Researcher: The starting design is a nanobody against a SIS domain-containing protein from Catenibacterium.

The target sequence, possibly a single domain, is: MEHIKSNDYLDRLKKAADLIKGADSFQILGLGVCRDIAKYTARRFCRAGFYCYGIDDVNYPILEVPEGTHSVILIIYNDFYQKVIFDQINRYKSKNYTIIMISLAHIGKFSQLCDLTIYASNGIMKVGQVESGVPMLYTLEKLTDEVIK

The starting binder is: EVQLLESGGGLVQPGGSLRLSCAASGRTSSLLSMGWFRQAPGKGREFVATIKLYSDSTYYGDSVKGRFTISRDNSKNTAYLQMNSLRAEDTAVYYCAAPRSPSTPVDSEEGYHYWGQGTQVTVSS

How does it sit?

Modeller: All structures and binding effects here are computed predictions, not measurements. Numbering is sequential along each chain, with no antibody scheme. The binder's CDR1 loop lies against a target helix at Lys15 and Leu19. CDR2 spans target Arg12, Lys15 and the stretch from Ser111 to Thr117, while CDR3 reaches target Lys93, Asn96 and Thr98. Each variant is compared with the parent sequence, meaning the best design so far.

Researcher: Binder Leu32 rests on target Leu19, and binder Ser55 hydrogen-bonds to the backbone of target Ser111 and Cys114. Good or bad for binding: leucine 32 to tryptophan with serine 55 to histidine?

Modeller: Very bad, in the prediction, with no reliable placement on the target. Both mutations add bulk, so crowding is plausible, but either could be responsible.

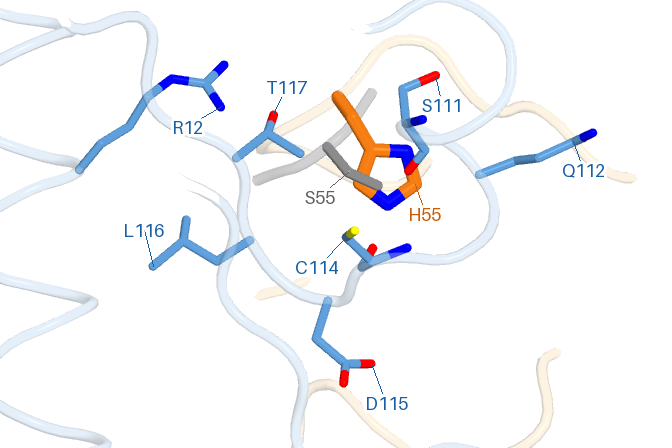
Serine 55 to histidine near target Ser111 and Cys114, with the old side chain gray, the new one orange and target residues blue. Throughout, dashed lines are the polar contacts of just the one model drawn; the text goes by what most predictions agree on, which may be fewer bonds.

Researcher: The backbone of binder Thr28 hydrogen-bonds to target Lys15. Does threonine 28 to serine, with leucine 32 to glutamine at the Leu19 contact, strengthen or weaken the complex?

Modeller: It is predicted to weaken it greatly, leaving the binding arrangement uncertain. Polar glutamine may be a poor partner for target Leu19, though its effect isn't isolated.

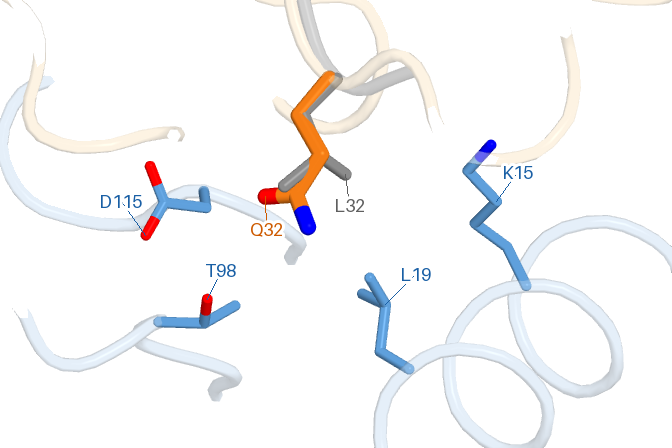
Leucine 32 to glutamine, overlaid on the parent's pose, near target Lys15 and Leu19.

Researcher: Binder Leu31 also bonds to target Lys15 through its backbone, and binder Ser103 hydrogen-bonds to target Asn96 and the Lys93 backbone. Would leucine 31 to glutamine plus serine 103 to aspartate make the binder better?

Modeller: Probably not; it looks far worse, and no dependable complex is predicted. Aspartate cannot normally donate a hydrogen bond to a backbone carbonyl as serine can, which may be part of the cause.

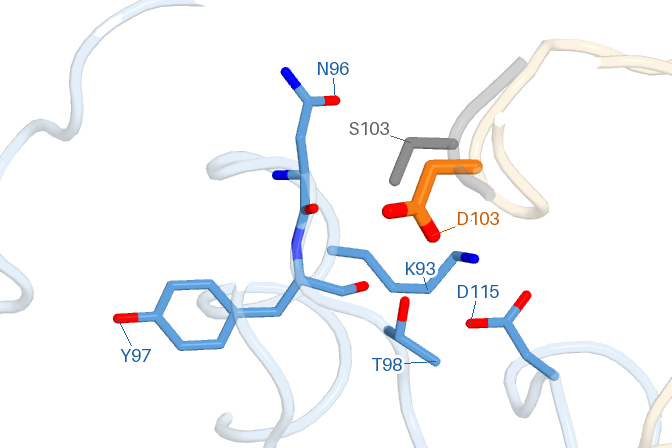
Serine 103 to aspartate, overlaid on the parent's pose, near target Lys93 and Asn96.

Researcher: Binder Tyr54 lies against target Lys15 and Leu116, its backbone bonding to Arg12 and Thr117. If you tried tyrosine 54 to tryptophan, what outcome would you anticipate?

Modeller: A predicted improvement, so this becomes the parent sequence. Trp54 keeps backbone bonds to both residues and extends its packing to target Asp11 and Arg12. The broader ring probably covers the nonpolar stems of those charged side chains, outweighing the loss of binder Thr28's bond and Ser103's packing.

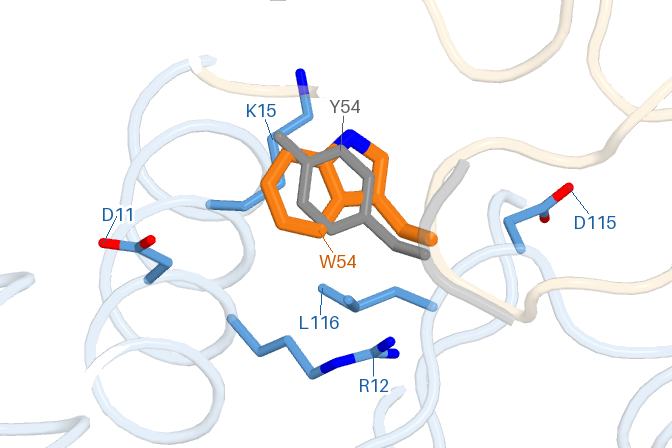
Tyrosine 54 to tryptophan among target Asp11, Arg12, Lys15 and Leu116.

Researcher: Binder Tyr59 hydrogen-bonds to the backbone of target Gln112. Good or bad for binding: tyrosine 59 to tryptophan?

Modeller: Good, by the prediction, and it joins the parent sequence. Trp59 trades the hydrogen bond for packing against Gln112, suggesting that ring surface matters more here than a hydroxyl. Binder Lys52 also gains a salt bridge to target Asp115, and binder Ser103 settles against target Asn96 again.

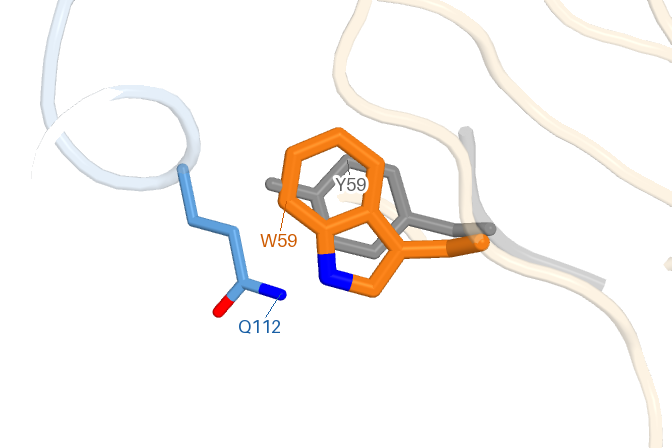
Tyrosine 59 to tryptophan beside target Gln112.

Researcher: Binder Ser29 bonds to target Lys15 through its backbone, and binder Leu32 now touches target Leu19 and Asp115. Does serine 29 to aspartate with leucine 32 to phenylalanine strengthen or weaken the complex?

Modeller: It weakens the modelled complex greatly. Asp29 keeps the bond, Phe32 adds contact with Lys15, and binder Arg72 pairs with target Asp8. However, binder Lys52 loses its salt bridge and Ser103 leaves target Asn96. The ring may shift the binder, though aspartate could contribute.

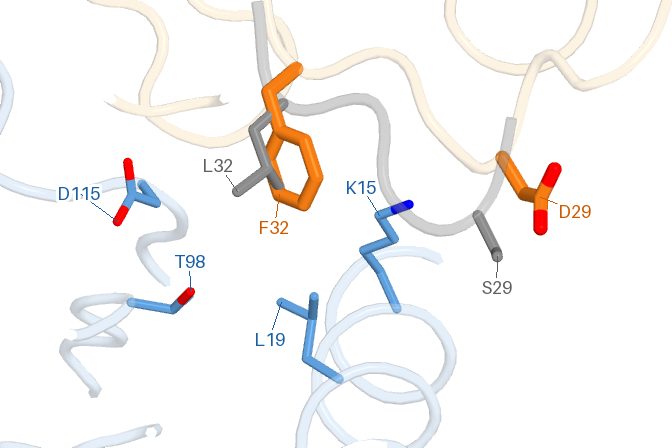
Leucine 32 to phenylalanine and serine 29 to aspartate, near target Lys15, Leu19 and Asp115.

Researcher: Binder Lys52 engages target Asp115 and the Gln112 backbone, close to Lys93. Binder Asp56 forms a salt bridge with target Arg12. Would lysine 52 to arginine plus aspartate 56 to arginine make the binder better?

Modeller: Probably not; it looks far worse, with no convincing predicted fit. Arg56 would replace attraction to Arg12 with repulsion, a likely cause, although Arg52 isn't tested separately.

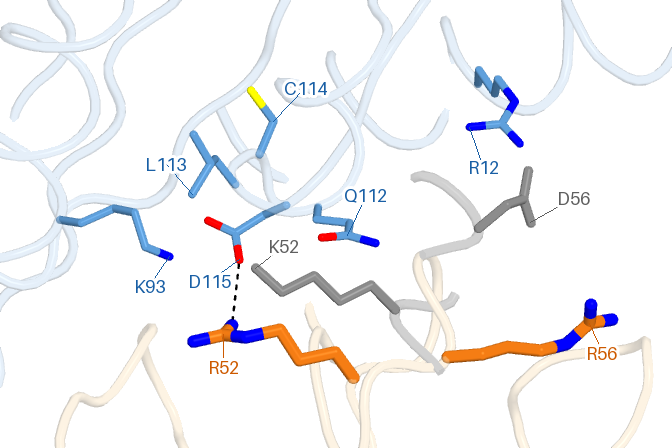
Lysine 52 to arginine and aspartate 56 to arginine, near target Arg12, Lys93 and Asp115.

Researcher: Binder Pro102 rests on target Thr98, and binder Leu32 on Leu19 and Asp115. What would you anticipate from leucine 32 to tyrosine with proline 102 to glycine?

Modeller: A steep predicted decline, without a trustworthy docked structure. Tyrosine may crowd its site, and glycine may loosen CDR3 while removing packing. This variant can't separate those effects.

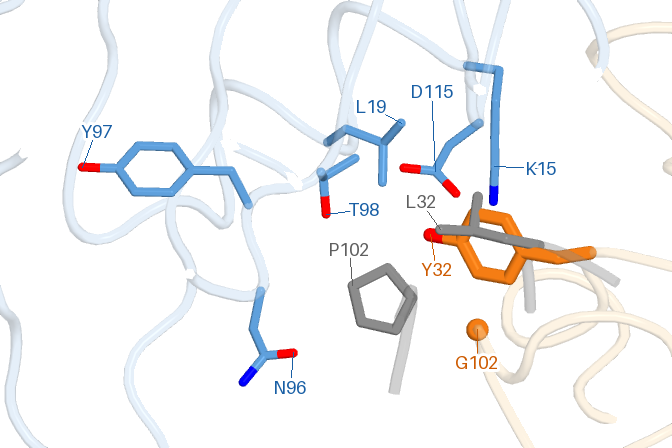
Leucine 32 to tyrosine and proline 102 to glycine, near target Leu19, Thr98 and Asp115.

Researcher: Binder Thr28 and Leu31 now only graze target Lys15. Good or bad for binding: threonine 28 to leucine with leucine 31 to phenylalanine?

Modeller: Bad, as modelled. Leu28 makes no lasting contact, and Phe31 still just brushes Lys15. The added bulk finds little to cover, but the contacts don't explain the decline.

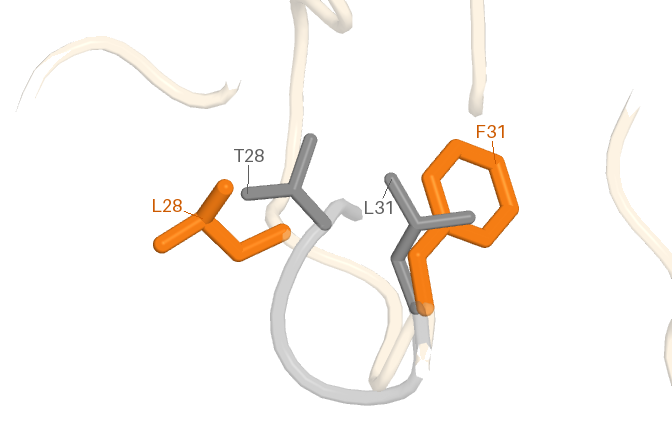
Leucine 31 to phenylalanine and threonine 28 to leucine, with no target residue close enough to draw.

Researcher: Binder Ser101 makes only slight contact with target Asn96. Does serine 101 to lysine strengthen or weaken the complex?

Modeller: Neither, in the prediction, so the parent sequence stays. Lys101 lies against Asn96 but forms no salt bridge. A flexible chain at the interface edge probably adds little.

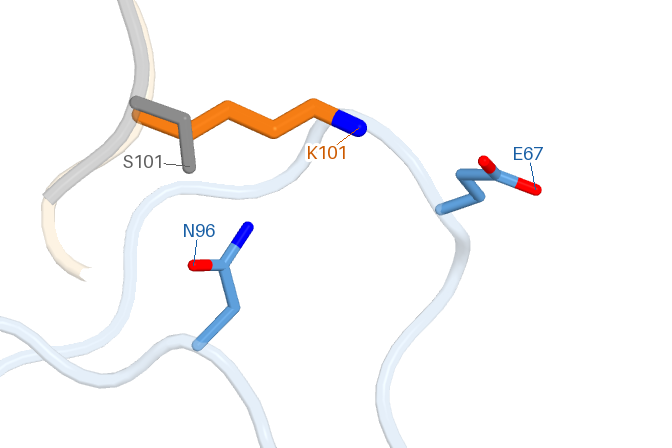
Serine 101 to lysine near target Asn96 and Glu67.

Researcher: Would leucine 32 to arginine alone, where the binder meets target Leu19 and Asp115, make it better?

Modeller: Probably not; predicted binding is far worse. Arg32 forms a salt bridge with Asp115, but the Leu19 packing disappears, along with binder Lys52's bridge and Ser103's packing on target Asn96. It seems to take over an existing charge partner while giving up a useful hydrophobic contact.

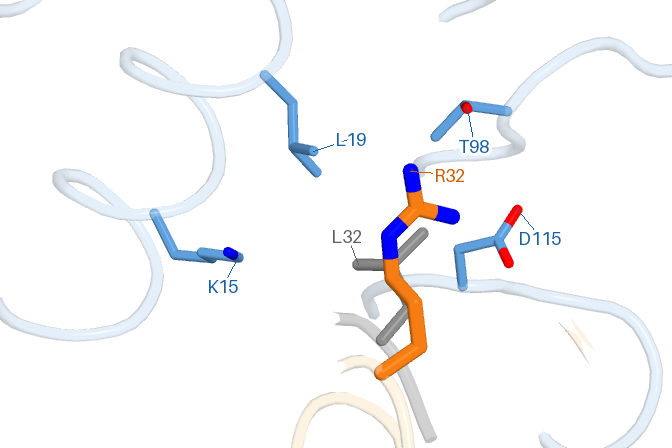
Leucine 32 to arginine near target Leu19 and Asp115.

Researcher: At that same contact with Leu19 and Asp115, what would you anticipate from leucine 32 to tyrosine by itself?

Modeller: A large predicted decline. Tyr32 packs against target Lys15 and Leu19 and bonds to the Lys15 backbone, while binder Pro102 reaches target Asp115. Yet binder Lys52, Ser55 and Ser57 lose hydrogen bonds to target Ser111 or Gln112. Leucine's compact, nonpolar shape probably fills this spot while letting CDR2 seat properly.

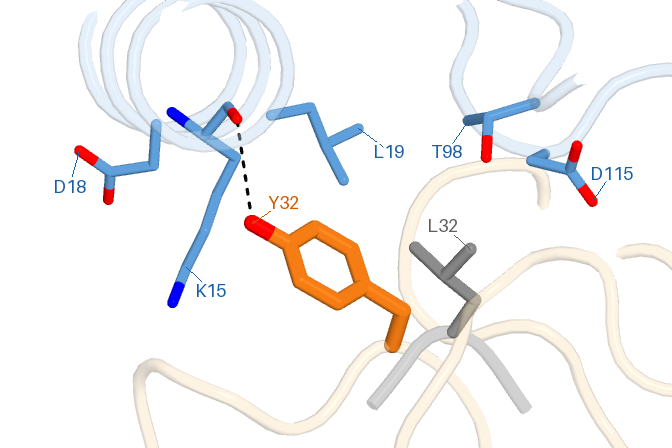
Leucine 32 to tyrosine near target Lys15, Leu19 and Asp115.

Researcher: Binder Asp56 pairs with target Arg12, and binder Ser103 bonds to target Asn96 and the Lys93 backbone. Good or bad for binding: aspartate 56 to valine with serine 103 to glutamine?

Modeller: Bad, according to the prediction. Gln103 bonds to target Lys93 and the Tyr97 backbone, and binder Thr28 regains its bond to Lys15, but Val56 hardly reaches Arg12. The lost salt bridge may outweigh those gains, though neither mutation is isolated.

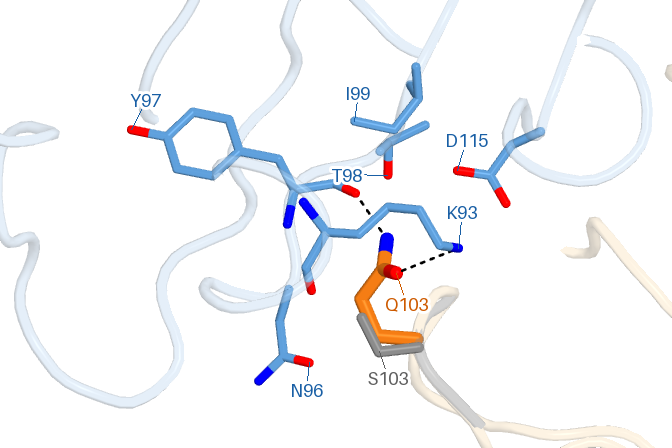
Serine 103 to glutamine near target Lys93, Asn96 and Tyr97.

Researcher: Binder Ser57 hydrogen-bonds to target Ser111 and Gln112, while binder Ser101 skims Asn96. Does serine 57 to aspartate with serine 101 to glycine strengthen or weaken the complex?

Modeller: The predicted complex is much weaker. Asp57 still bonds to both partners, but Gly101 has no stable contact. Binder Lys52 loses its salt bridge, Trp59 its packing and Ser103 its bond to target Asn96. Either the new charge or a looser CDR3 could unsettle the fit.

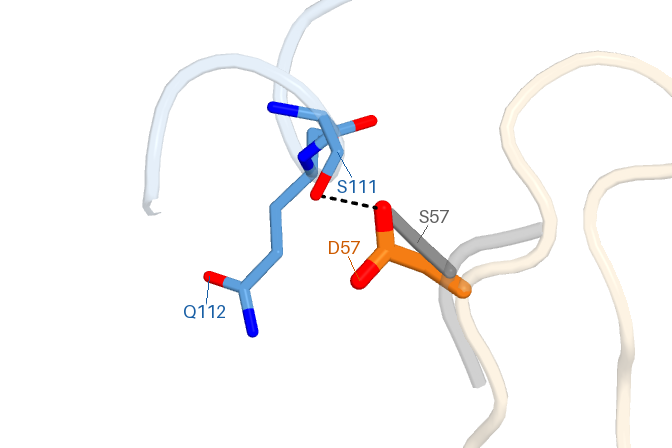
Serine 57 to aspartate beside target Ser111 and Gln112.

Researcher: Binder Trp54 covers target Asp11, Arg12, Lys15 and Leu116. Would tryptophan 54 to aspartate make the binder better?

Modeller: Probably not; it looks far worse, with no credible predicted placement. Despite the positive charges nearby, this site seems to need a broad surface that aspartate cannot supply.

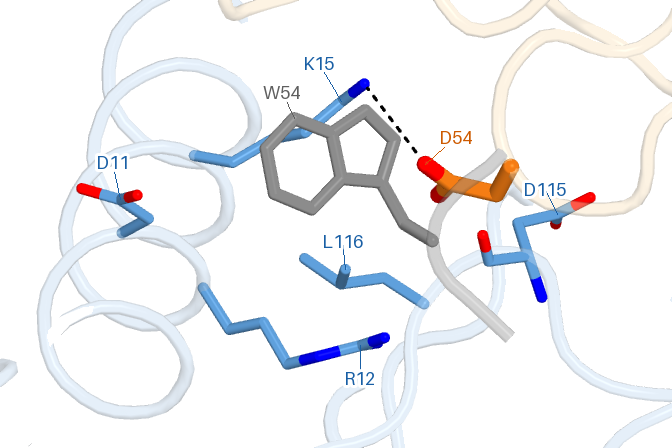
Tryptophan 54 to aspartate among target Asp11, Arg12, Lys15 and Leu116.

Researcher: Binder Ser29 has its backbone bond to target Lys15, which binder Leu31 scarcely touches. What would you anticipate from serine 29 to leucine with leucine 31 to isoleucine?

Modeller: An improvement in predicted binding, and both mutations enter the parent sequence. Leu29 keeps the bond and packs against target Asp18 and Leu19, while binder Ser55 gains packing on target Ser111. Ile31 has no persistent contact. Leu29's coverage of the helix is a plausible explanation, but the credit belongs to the pair.

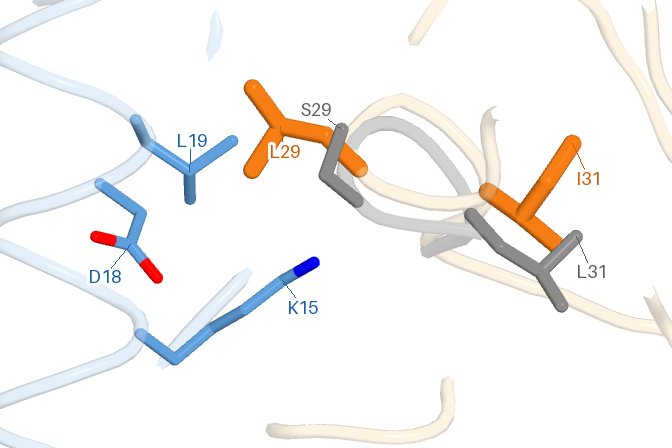
Serine 29 to leucine and leucine 31 to isoleucine, near target Lys15, Asp18 and Leu19.

Researcher: Binder Trp54 still covers target Asp11, Arg12, Lys15 and Leu116. Good or bad for binding: tryptophan 54 to leucine?

Modeller: Very bad, as predicted, and the binder's placement becomes uncertain. Hydrophobicity alone seems insufficient. With tyrosine workable and tryptophan better, the site probably needs a large, flat ring.

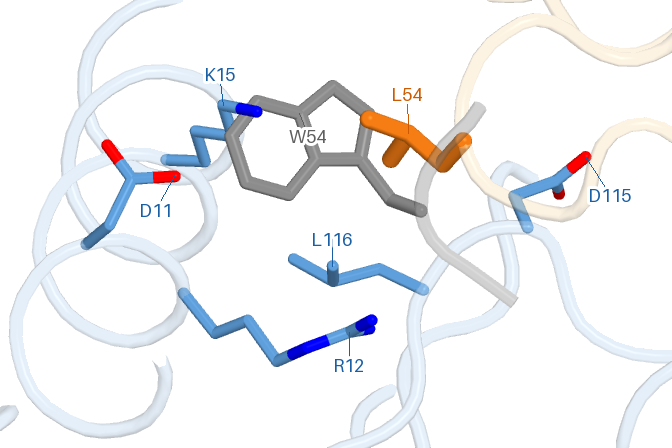
Tryptophan 54 to leucine among target Asp11, Arg12, Lys15 and Leu116.

Researcher: Which design comes out best overall?

Modeller: The one carrying Leu29, Ile31, Trp54 and Trp59. It is predicted to bind far better than the starting design, with a confidently modelled interface.

Its sequence is: EVQLLESGGGLVQPGGSLRLSCAASGRTLSILSMGWFRQAPGKGREFVATIKLWSDSTWYGDSVKGRFTISRDNSKNTAYLQMNSLRAEDTAVYYCAAPRSPSTPVDSEEGYHYWGQGTQVTVSS

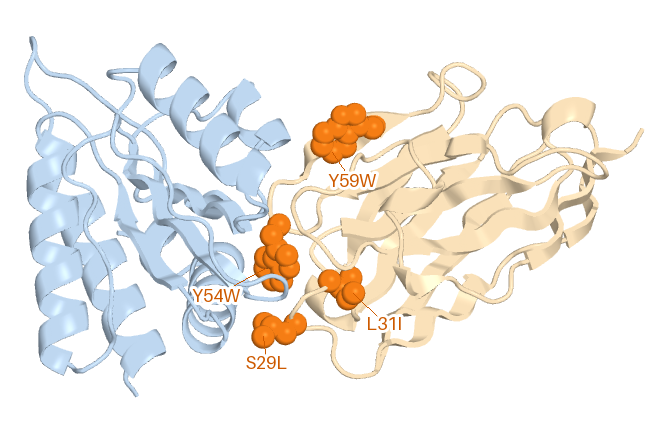
The whole final complex, with the target pale blue, the binder pale orange and side chains that differ from the start as orange spheres.

Researcher: What does this target want from a binder?

Modeller: The predictions favor a large aromatic at binder position 54, preferably tryptophan, over target Asp11, Arg12, Lys15 and Leu116, and another tryptophan at 59 against target Gln112. They favor leucine at 32 on target Leu19, and Leu29 alongside it, though that was tested only with Ile31.

On evidence from paired mutations, they also favor keeping the binder's polar contacts: Lys52 with target Asp115, Asp56 with Arg12, and small serines at 55 and 57 along Ser111 to Cys114. In CDR3, binder Pro102 and Ser103 hold the edge around target Lys93 to Thr98, while position 101 tolerates lysine without gain.

They disfavor aromatic or charged residues at 32, non-aromatic replacements at 54 and, more tentatively, losing the negative charge at 56. Above all, they disfavor gaining a local contact at the expense of CDR2's bonds to the target.